Side-chain recognition of a tautomerase family protein by a minibinder

The surface covered by the binder comprised a proline-rich stretch leading into a helix and two neighboring loops bearing charged side chains. It belonged to a tautomerase family protein from Pseudomonadota.

Target sequence: MPLVRVSLLRGKPRPYRAAILENIYQAMIETFNVPEDDRFMVLTEHDPEELVFSRSYMGMDRSDGFVLIQLTISNTRTQEQKNALFARIVERLGKDPGVRPDDVMISLVEGDKGNWSFGHGLAQYVR

Starting binder, 70 residues: MSSSSSSASLAAALAFIERYGDQMSPEEFDRYLDFLAKQLAADNDDLSEEEWLSIRAEIVDHYEEIKRNN

Predicted starting complex, target first:
């Protein structure tokens, strides 16, 4: 169900980028009870003029390792579940591939189950 | 200098090379190394050139060991 978009600056090697996707996915499994094979993720590398972010907002010390993660999710999760997801993503990415906590920014966008169409122009979750 | 910031970054870099070194071309490794240099400099205001060269040599040695053994 979660749709994940990941934005980062160009220049990291392919295994670094793949590790980011894998560890976000595992964090969702662990904290949101996401079913296996429920995996929809987009990673986009940007030139510096295409990903603009504050180095210091909210007291962070961000670097060129900044990773912006946006998840579109159903509106069925508690704040406690969201907090667990945030913490687990940061913990996993810090270990593999080694993203600093200050560089991980996460935004959730919530919607009703009727807002997904997985194909055929149908809303499979509410038909 | 803070106690563990550079150590944690070096540990993460060595773990990354251990996991993925055999999947990186020399060109990709050079780009990773450039990124890491900027990261360590941002994390440690007083990192000397001598300290960086020592860290760099360790990372390069680890990468080359991984490539040799795979």
């Amino acid at each position: 169900m979660p749709l994940v978009r990941v934005s980062l600056l160009r220049g990291k090697p392919r295994p670094y980028r793949a590790a980011i996707l894998e560890n976000i996915y595992q964090a969702m499994i662990e904290t949101f009870n996401v079913p296996e094979d429920d995996r929809f993720m987009v990673l986009t590398e940007h030139d510096p003029e295409e990903l603009v972010f504050s180095r210091s907002y909210m007291g962070m010390d961000r670097s060129d390792g900044f990773v912006l993660i946006q998840l579109t999710i159903s509106n069925t999760r508690t704040q406690e579940q969201k907090n667990a997801l945030f913490a687990r993503i940061v913990e996993r990415l810090g270990k593999d591939p080694g993203v600093r906590p200050d560089d991980v920014m996460i935004s959730l966008v919530e919607g009703d189950k009727g807002n997904w169409s997985f194909g055929h122009g149908l809303a499979q979750y509410v038909r | 200098m803070s106690s563990s910031s550079s150590s944690a970054s070096l540990a993460a870099a060595l773990a990354f090379i251990e996991r993925y070194g055999d999947q990186m071309s020399p060109e990709e490794f050079d780009r990773y190394l450039d990124f890491l240099a900027k990261q360590l400099a941002a994390d440690n205001d007083d990192l000397s050139e001598e300290e960086w060269l020592s860290i760099r040599a360790e990372i390069v040695d680890h990468y080359e060991e991984i490539k040799r053994n795979n």

All structures and outcomes described here were computed, and none was confirmed by experiment. Each trial altered the incumbent, the best design up to that point, and was judged against it.

1. With Tyr20 to Leu, Tyr32 to Leu and Gln39 to Asp, binding was predicted to be far poorer. In the binder's first helix, Tyr20 had hydrogen-bonded to target Asp96. In its second, Tyr32 had rested on target Pro13, and Gln39 had hydrogen-bonded to target Ser63 and Arg100. The variant could not be placed reliably, and no single substitution could be blamed.

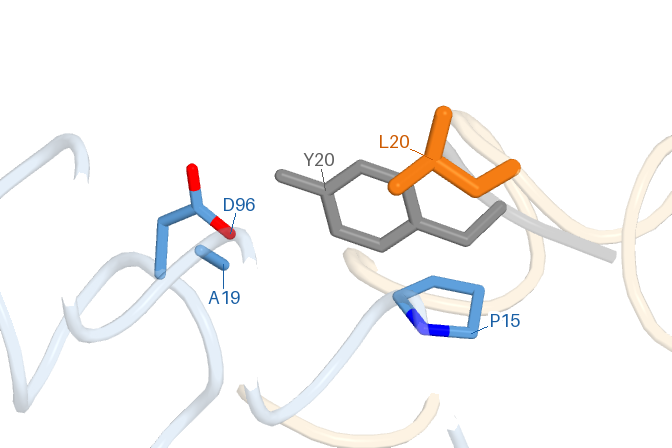
Tyr20 to Leu overlaid on the earlier pose, with the old side chain gray, the new one orange, and target Pro15, Ala19 and Asp96 blue. These views use one predicted model apiece and draw its polar contacts as dashes; the description keeps to bonds found in a majority of the models.

2. Glu28 to Met was computed to be strongly unfavorable for binding. The glutamate, in the second helix, had lain against target Pro13, and no dependable complex emerged without it. Since methionine can also pack against proline, the loss of negative charge near target Arg14 may have mattered.

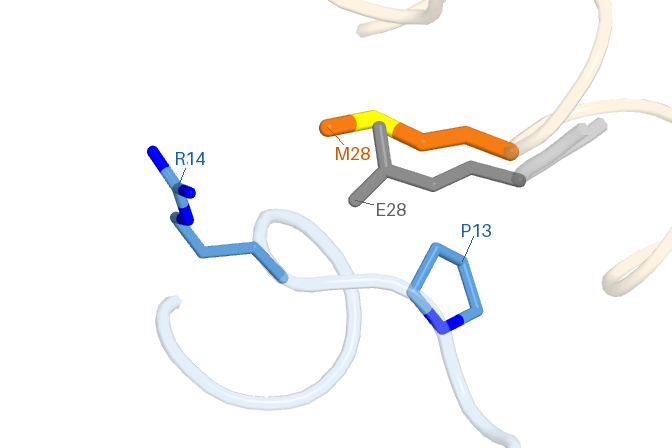
Glu28 to Met, beside target Pro13 and Arg14.

3. Predicted affinity for Arg31 to Gln was classed as improved. The arginine, in the second helix, had only grazed target Gly11, whereas glutamine settled against target Gly11 and Lys12. A shorter, neutral side chain was probably easier to accommodate beside that lysine. The variant became the incumbent.

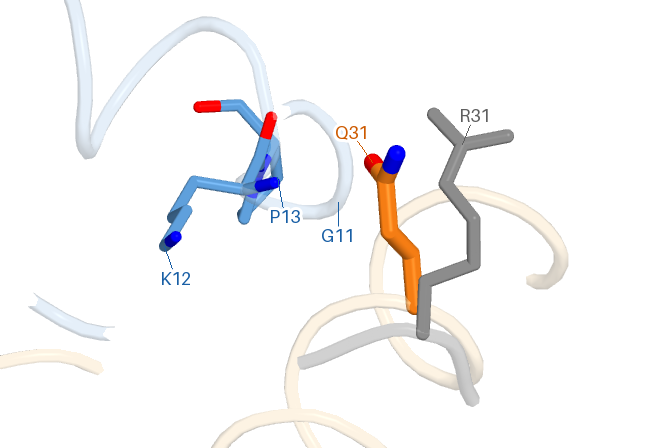
Arg31 to Gln, beside target Gly11, Lys12 and Pro13.

4. In modelled binding, the Ala42 to Val variant was essentially unchanged. This second-helix alanine had scarcely reached target Asp61 and Ser63, and valine made firmer contact with the serine. Binder Gln39 gained a hydrogen bond to the backbone of target Gly65, while binder Phe16 left target Pro13. These shifts may have cancelled, and the substitution was not kept.

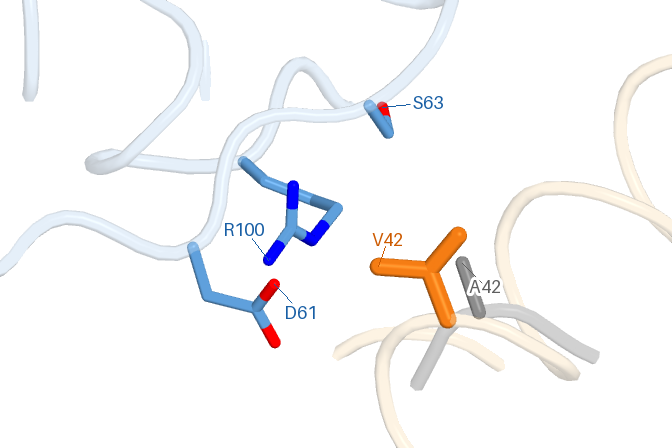
Ala42 to Val, beside target Asp61, Ser63 and Arg100.

5. When Phe16 to Gln, Tyr20 to Phe and Gln31 to Glu were introduced, expected affinity fell steeply. The first-helix Phe16 had nestled among target Pro13, Pro15, Tyr16 and Pro97, a setting seemingly ill suited to an amide. The hydroxyl facing target Asp96 disappeared too, and with no credible complex the effects remained entangled.

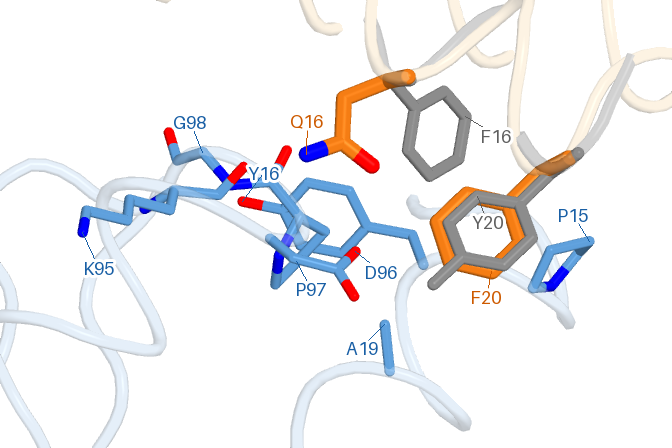
Tyr20 to Phe and Phe16 to Gln, overlaid near target Pro15, Tyr16, Asp96 and Pro97.

6. With Glu28 to Arg, Phe35 to His and Ala42 to Leu, binding was expected to be much poorer. In the incumbent, Glu28 formed a salt bridge with target Arg14, and the second-helix Phe35 covered target Lys12, Tyr16 and Gly65. Charge reversal and a more polar ring were plausible liabilities, although the variant's placement was uncertain.

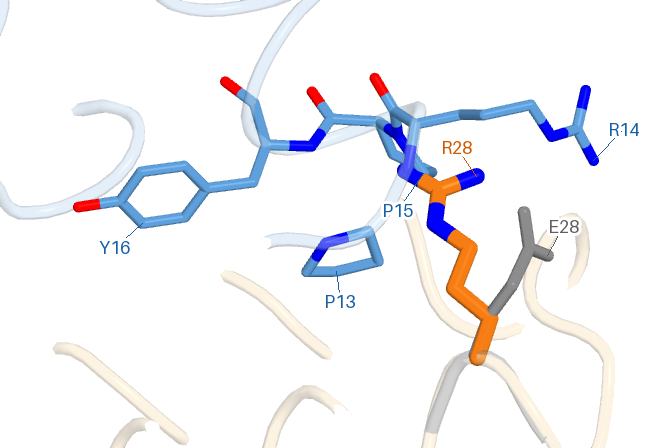
Glu28 to Arg, overlaid near target Pro13 and Arg14.

7. Arg19 to Val with Glu28 to Asn was predicted to be highly unfavorable. From the first helix, Arg19 had paired with target Asp96 and hydrogen-bonded to the backbone of target Lys95. Neutral replacements could not preserve the salt bridges to target Asp96 and Arg14, perhaps explaining why no convincing complex appeared.

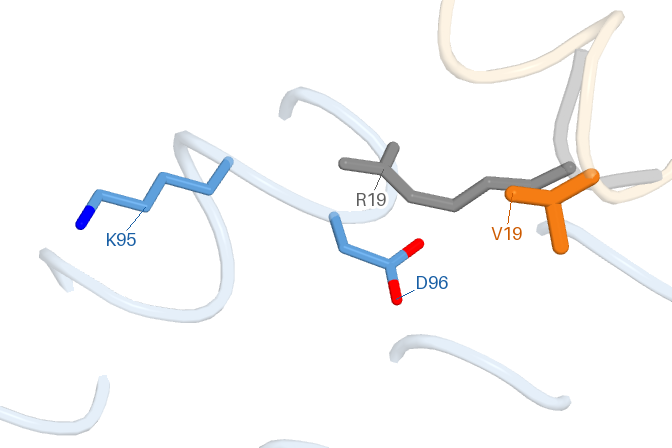
Arg19 to Val, overlaid near target Lys95 and Asp96.

8. Computed affinity for Glu28 to Gln, Gln31 to Asn and Phe35 to Tyr was severely compromised. These conservative substitutions removed the charge facing target Arg14, shortened the reach toward target Gly11 and Lys12, and added a hydroxyl to the ring beside target Tyr16. No reliable structure showed which mattered.

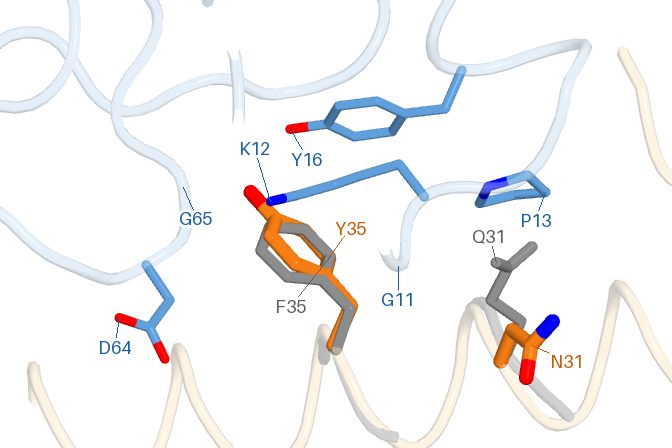
Phe35 to Tyr and Gln31 to Asn, overlaid near target Gly11, Lys12 and Tyr16.

9. In predicted binding, the variant with Glu28 to Arg, Phe35 to Ile and Asp43 to Glu was greatly impaired. Asp43, in the second helix, had formed a salt bridge with target Arg100, and glutamate kept that charge at greater length. Repulsion between binder Arg28 and target Arg14 was again possible, but the binding geometry was unresolved.

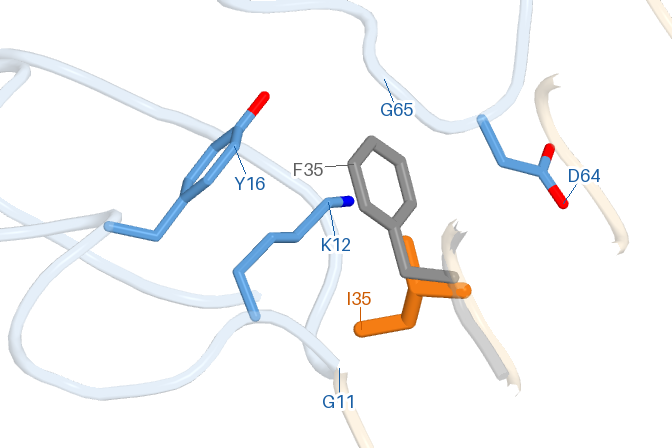
Phe35 to Ile, overlaid near target Lys12, Tyr16 and Gly65.

10. When Phe35 to Arg and Ala42 to Arg entered the binder, modelled affinity dropped sharply. Nonpolar side chains had become cations near target Lys12 and Arg100. Repulsion or crowding may have accounted for the absence of a well-defined complex.

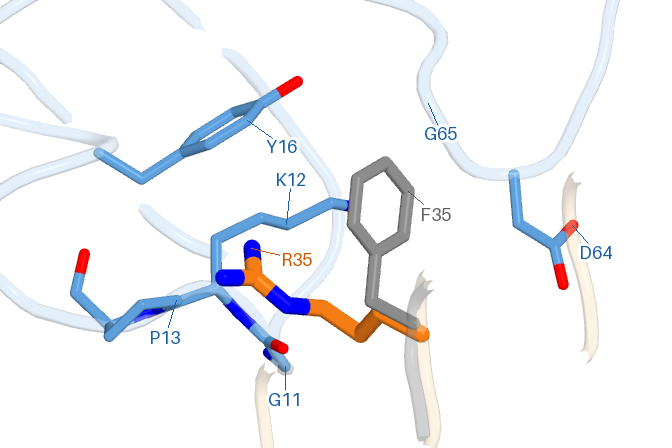
Phe35 to Arg, overlaid near target Lys12, Tyr16 and Asp64.

11. With Phe16 to Leu alone, binding was predicted to be far weaker. The variant found no trustworthy position, although leucine preserved hydrophobic character. Target Pro13, Pro15, Tyr16 and Pro97 apparently preferred the broad, flat face of the phenyl ring.

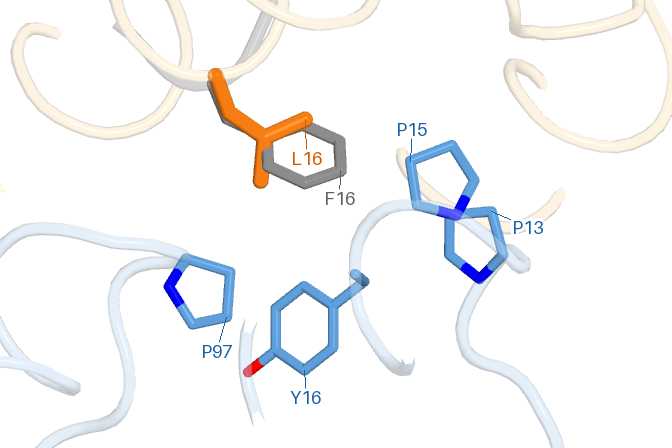
Phe16 to Leu, overlaid near target Pro13, Pro15, Tyr16 and Pro97.

12. Tyr20 to Phe alone was computed to be very unfavorable. The ring that had lain on target Pro15 and Ala19 was retained, yet the binder could no longer be positioned with confidence. Only the hydroxyl was missing, which implicated its hydrogen bond to target Asp96.

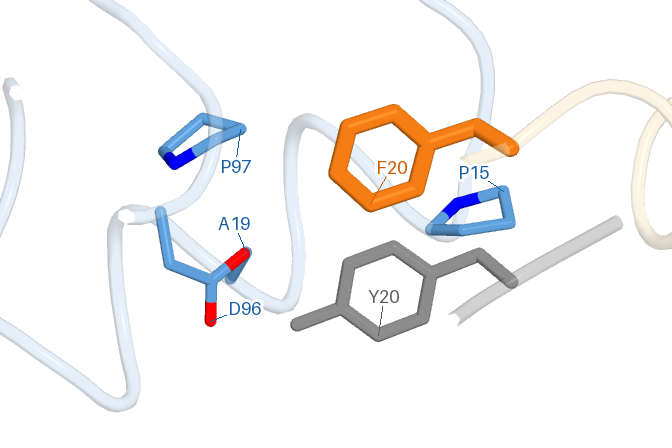
Tyr20 to Phe, beside target Pro15, Ala19 and Asp96.

13. Expected affinity for Ala12 to Lys, Lys38 to Asp and Ala42 to Val was improved. Binder Lys12, in the first helix, merely brushed target Gly94 and Gly98, while Val42 leaned on target Ser63 and Arg100. In the second helix, Asp38 replaced a lysine lacking steady contacts and approached the like-charged target Asp64. Binder Phe16 and Gln31 lost touch with target Pro13 and Lys12, respectively. The contacts did not readily explain the gain, especially as valine alone had been neutral. All three substitutions were carried forward.

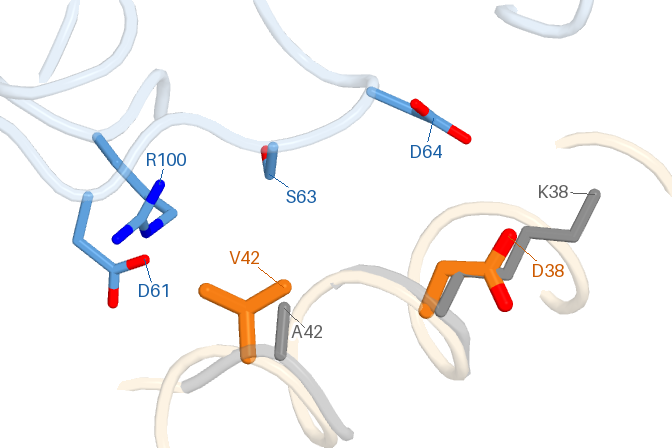
Ala42 to Val and Lys38 to Asp, beside target Ser63, Asp64 and Arg100.

14. In computed binding, the variant with Phe16 to Asn, Tyr20 to Trp and Met24 to Leu was badly impaired. The binder sat differently, and Asn16 made no lasting contact. Trp20 met target Pro15 and Ala18 without bonding to Asp96, while the binder's loop residue 24 exchanged target Pro13 for Arg14. Replacing both first-helix aromatics probably contributed to the shift.

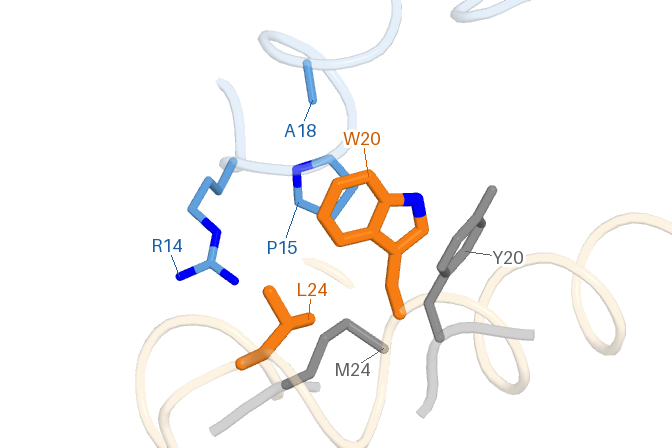
Tyr20 to Trp and Met24 to Leu near target Arg14, Pro15 and Ala18, with the old binder overlaid on the new pose.

15. When Phe16 to Trp and Glu28 to His were introduced, predicted affinity fell heavily. The indole may have been too bulky for the space among target Pro15, Tyr16 and Pro97, and histidine removed the acid beside target Pro13. No dependable arrangement emerged to separate these explanations.

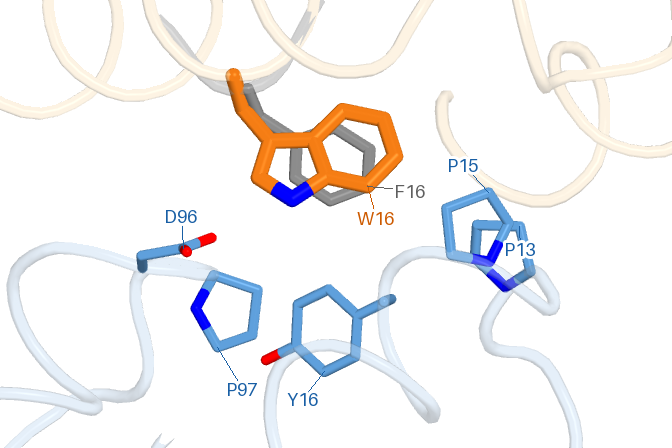
Phe16 to Trp, overlaid near target Pro15, Tyr16 and Pro97.

16. With Ser25 to Thr and Phe35 to Val, binding was predicted to be better. Binder loop residue 25 had no steady contact in either form. Val35 gave up target Gly65 but retained target Lys12 and Tyr16. The binder's own Lys12 now hydrogen-bonded to the backbone of target Gly98, and Gln31 reached target Pro13, although Tyr32 left that proline and Gln39 lost its bond to target Ser63. The smaller valine may have let the helices resettle, but neither substitution was tested alone. Both were kept.

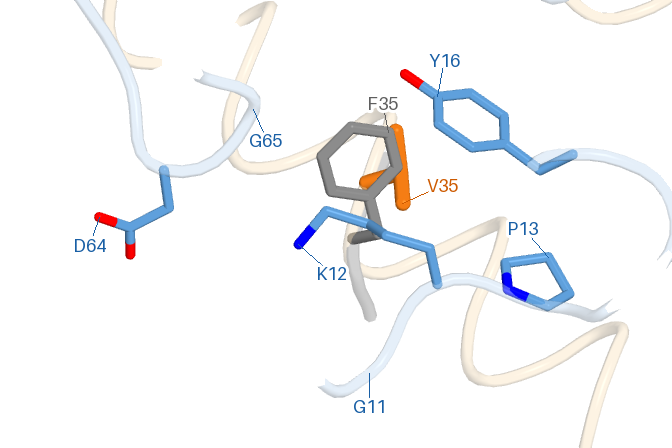
Phe35 to Val, beside target Lys12, Tyr16 and Gly65.

17. The binder substitutions Lys12 to Tyr, Gln23 to Tyr and Gln31 to Val were modelled as strongly unfavorable. They removed the lysine bonded to target Gly98 and the glutamine lying along target Gly11 and Pro13, and added bulk where Gln23 had skimmed target Arg14 and Pro15. Any of these might have left the complex ill defined.

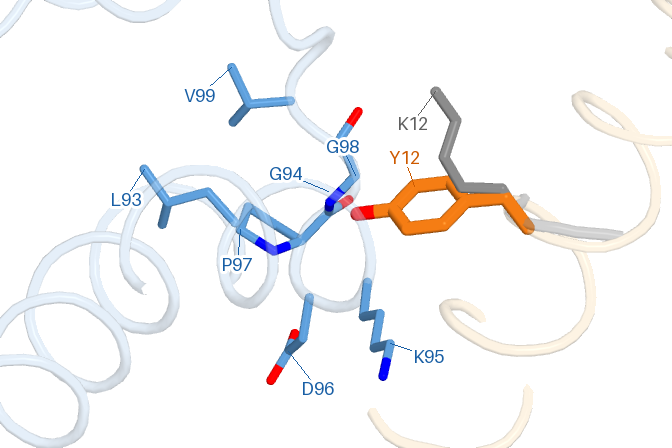
Binder Lys12 to Tyr, overlaid near target Gly94, Pro97 and Gly98.

18. Predicted affinity for Met24 to Ile was severely compromised. Isoleucine kept target Pro15 and added Pro13, and other gains included a hydrogen bond from binder Glu28 to the backbone of target Arg14. However, binder Lys12 lost its bond to target Gly98, Gln31 left target Pro13, and Val35 left target Tyr16. A branched residue in the loop may have shifted the helices, though the contacts did not explain so large a decline.

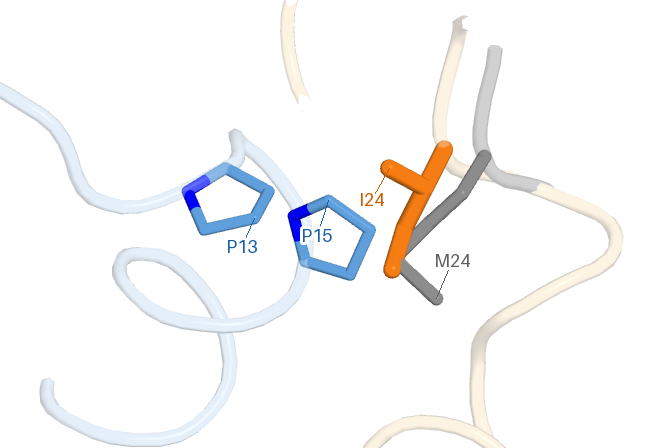
Met24 to Ile, beside target Pro13 and Pro15.

The best design was that of trial 16, predicted to bind far better than the start. It carried Ala12 to Lys, Ser25 to Thr, Arg31 to Gln, Phe35 to Val, Lys38 to Asp and Ala42 to Val.

Final binder: MSSSSSSASLAKALAFIERYGDQMTPEEFDQYLDVLADQLAVDNDDLSEEEWLSIRAEIVDHYEEIKRNN

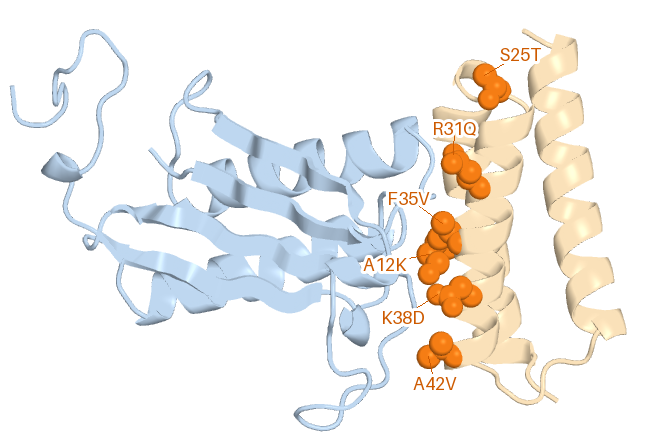
The final complex, with the target pale blue, the binder pale orange and side chains that differ from the start as orange spheres.

The predictions favored a binder anchored by Phe16 against target Tyr16 and Pro97, Tyr20 with its hydroxyl on target Asp96, and an unbranched Met24 on target Pro15. Around these, binder Arg19, Glu28 and Asp43 complemented the charges of target Asp96, Arg14 and Arg100, though only Glu28 was tested alone. Neutral glutamine was preferred to arginine at binder position 31. In combination, the predictions also favored compact valines at 35 and 42, a lysine at 12 reaching target Gly98, and an aspartate at 38, which ultimately hydrogen-bonded to target Ser63 and the backbone of Asp64 and Gly65. They argued against resizing the ring at binder position 16, removing the hydroxyl at 20, branching at 24, losing the acid at 28, or placing arginines beside the target's basic residues.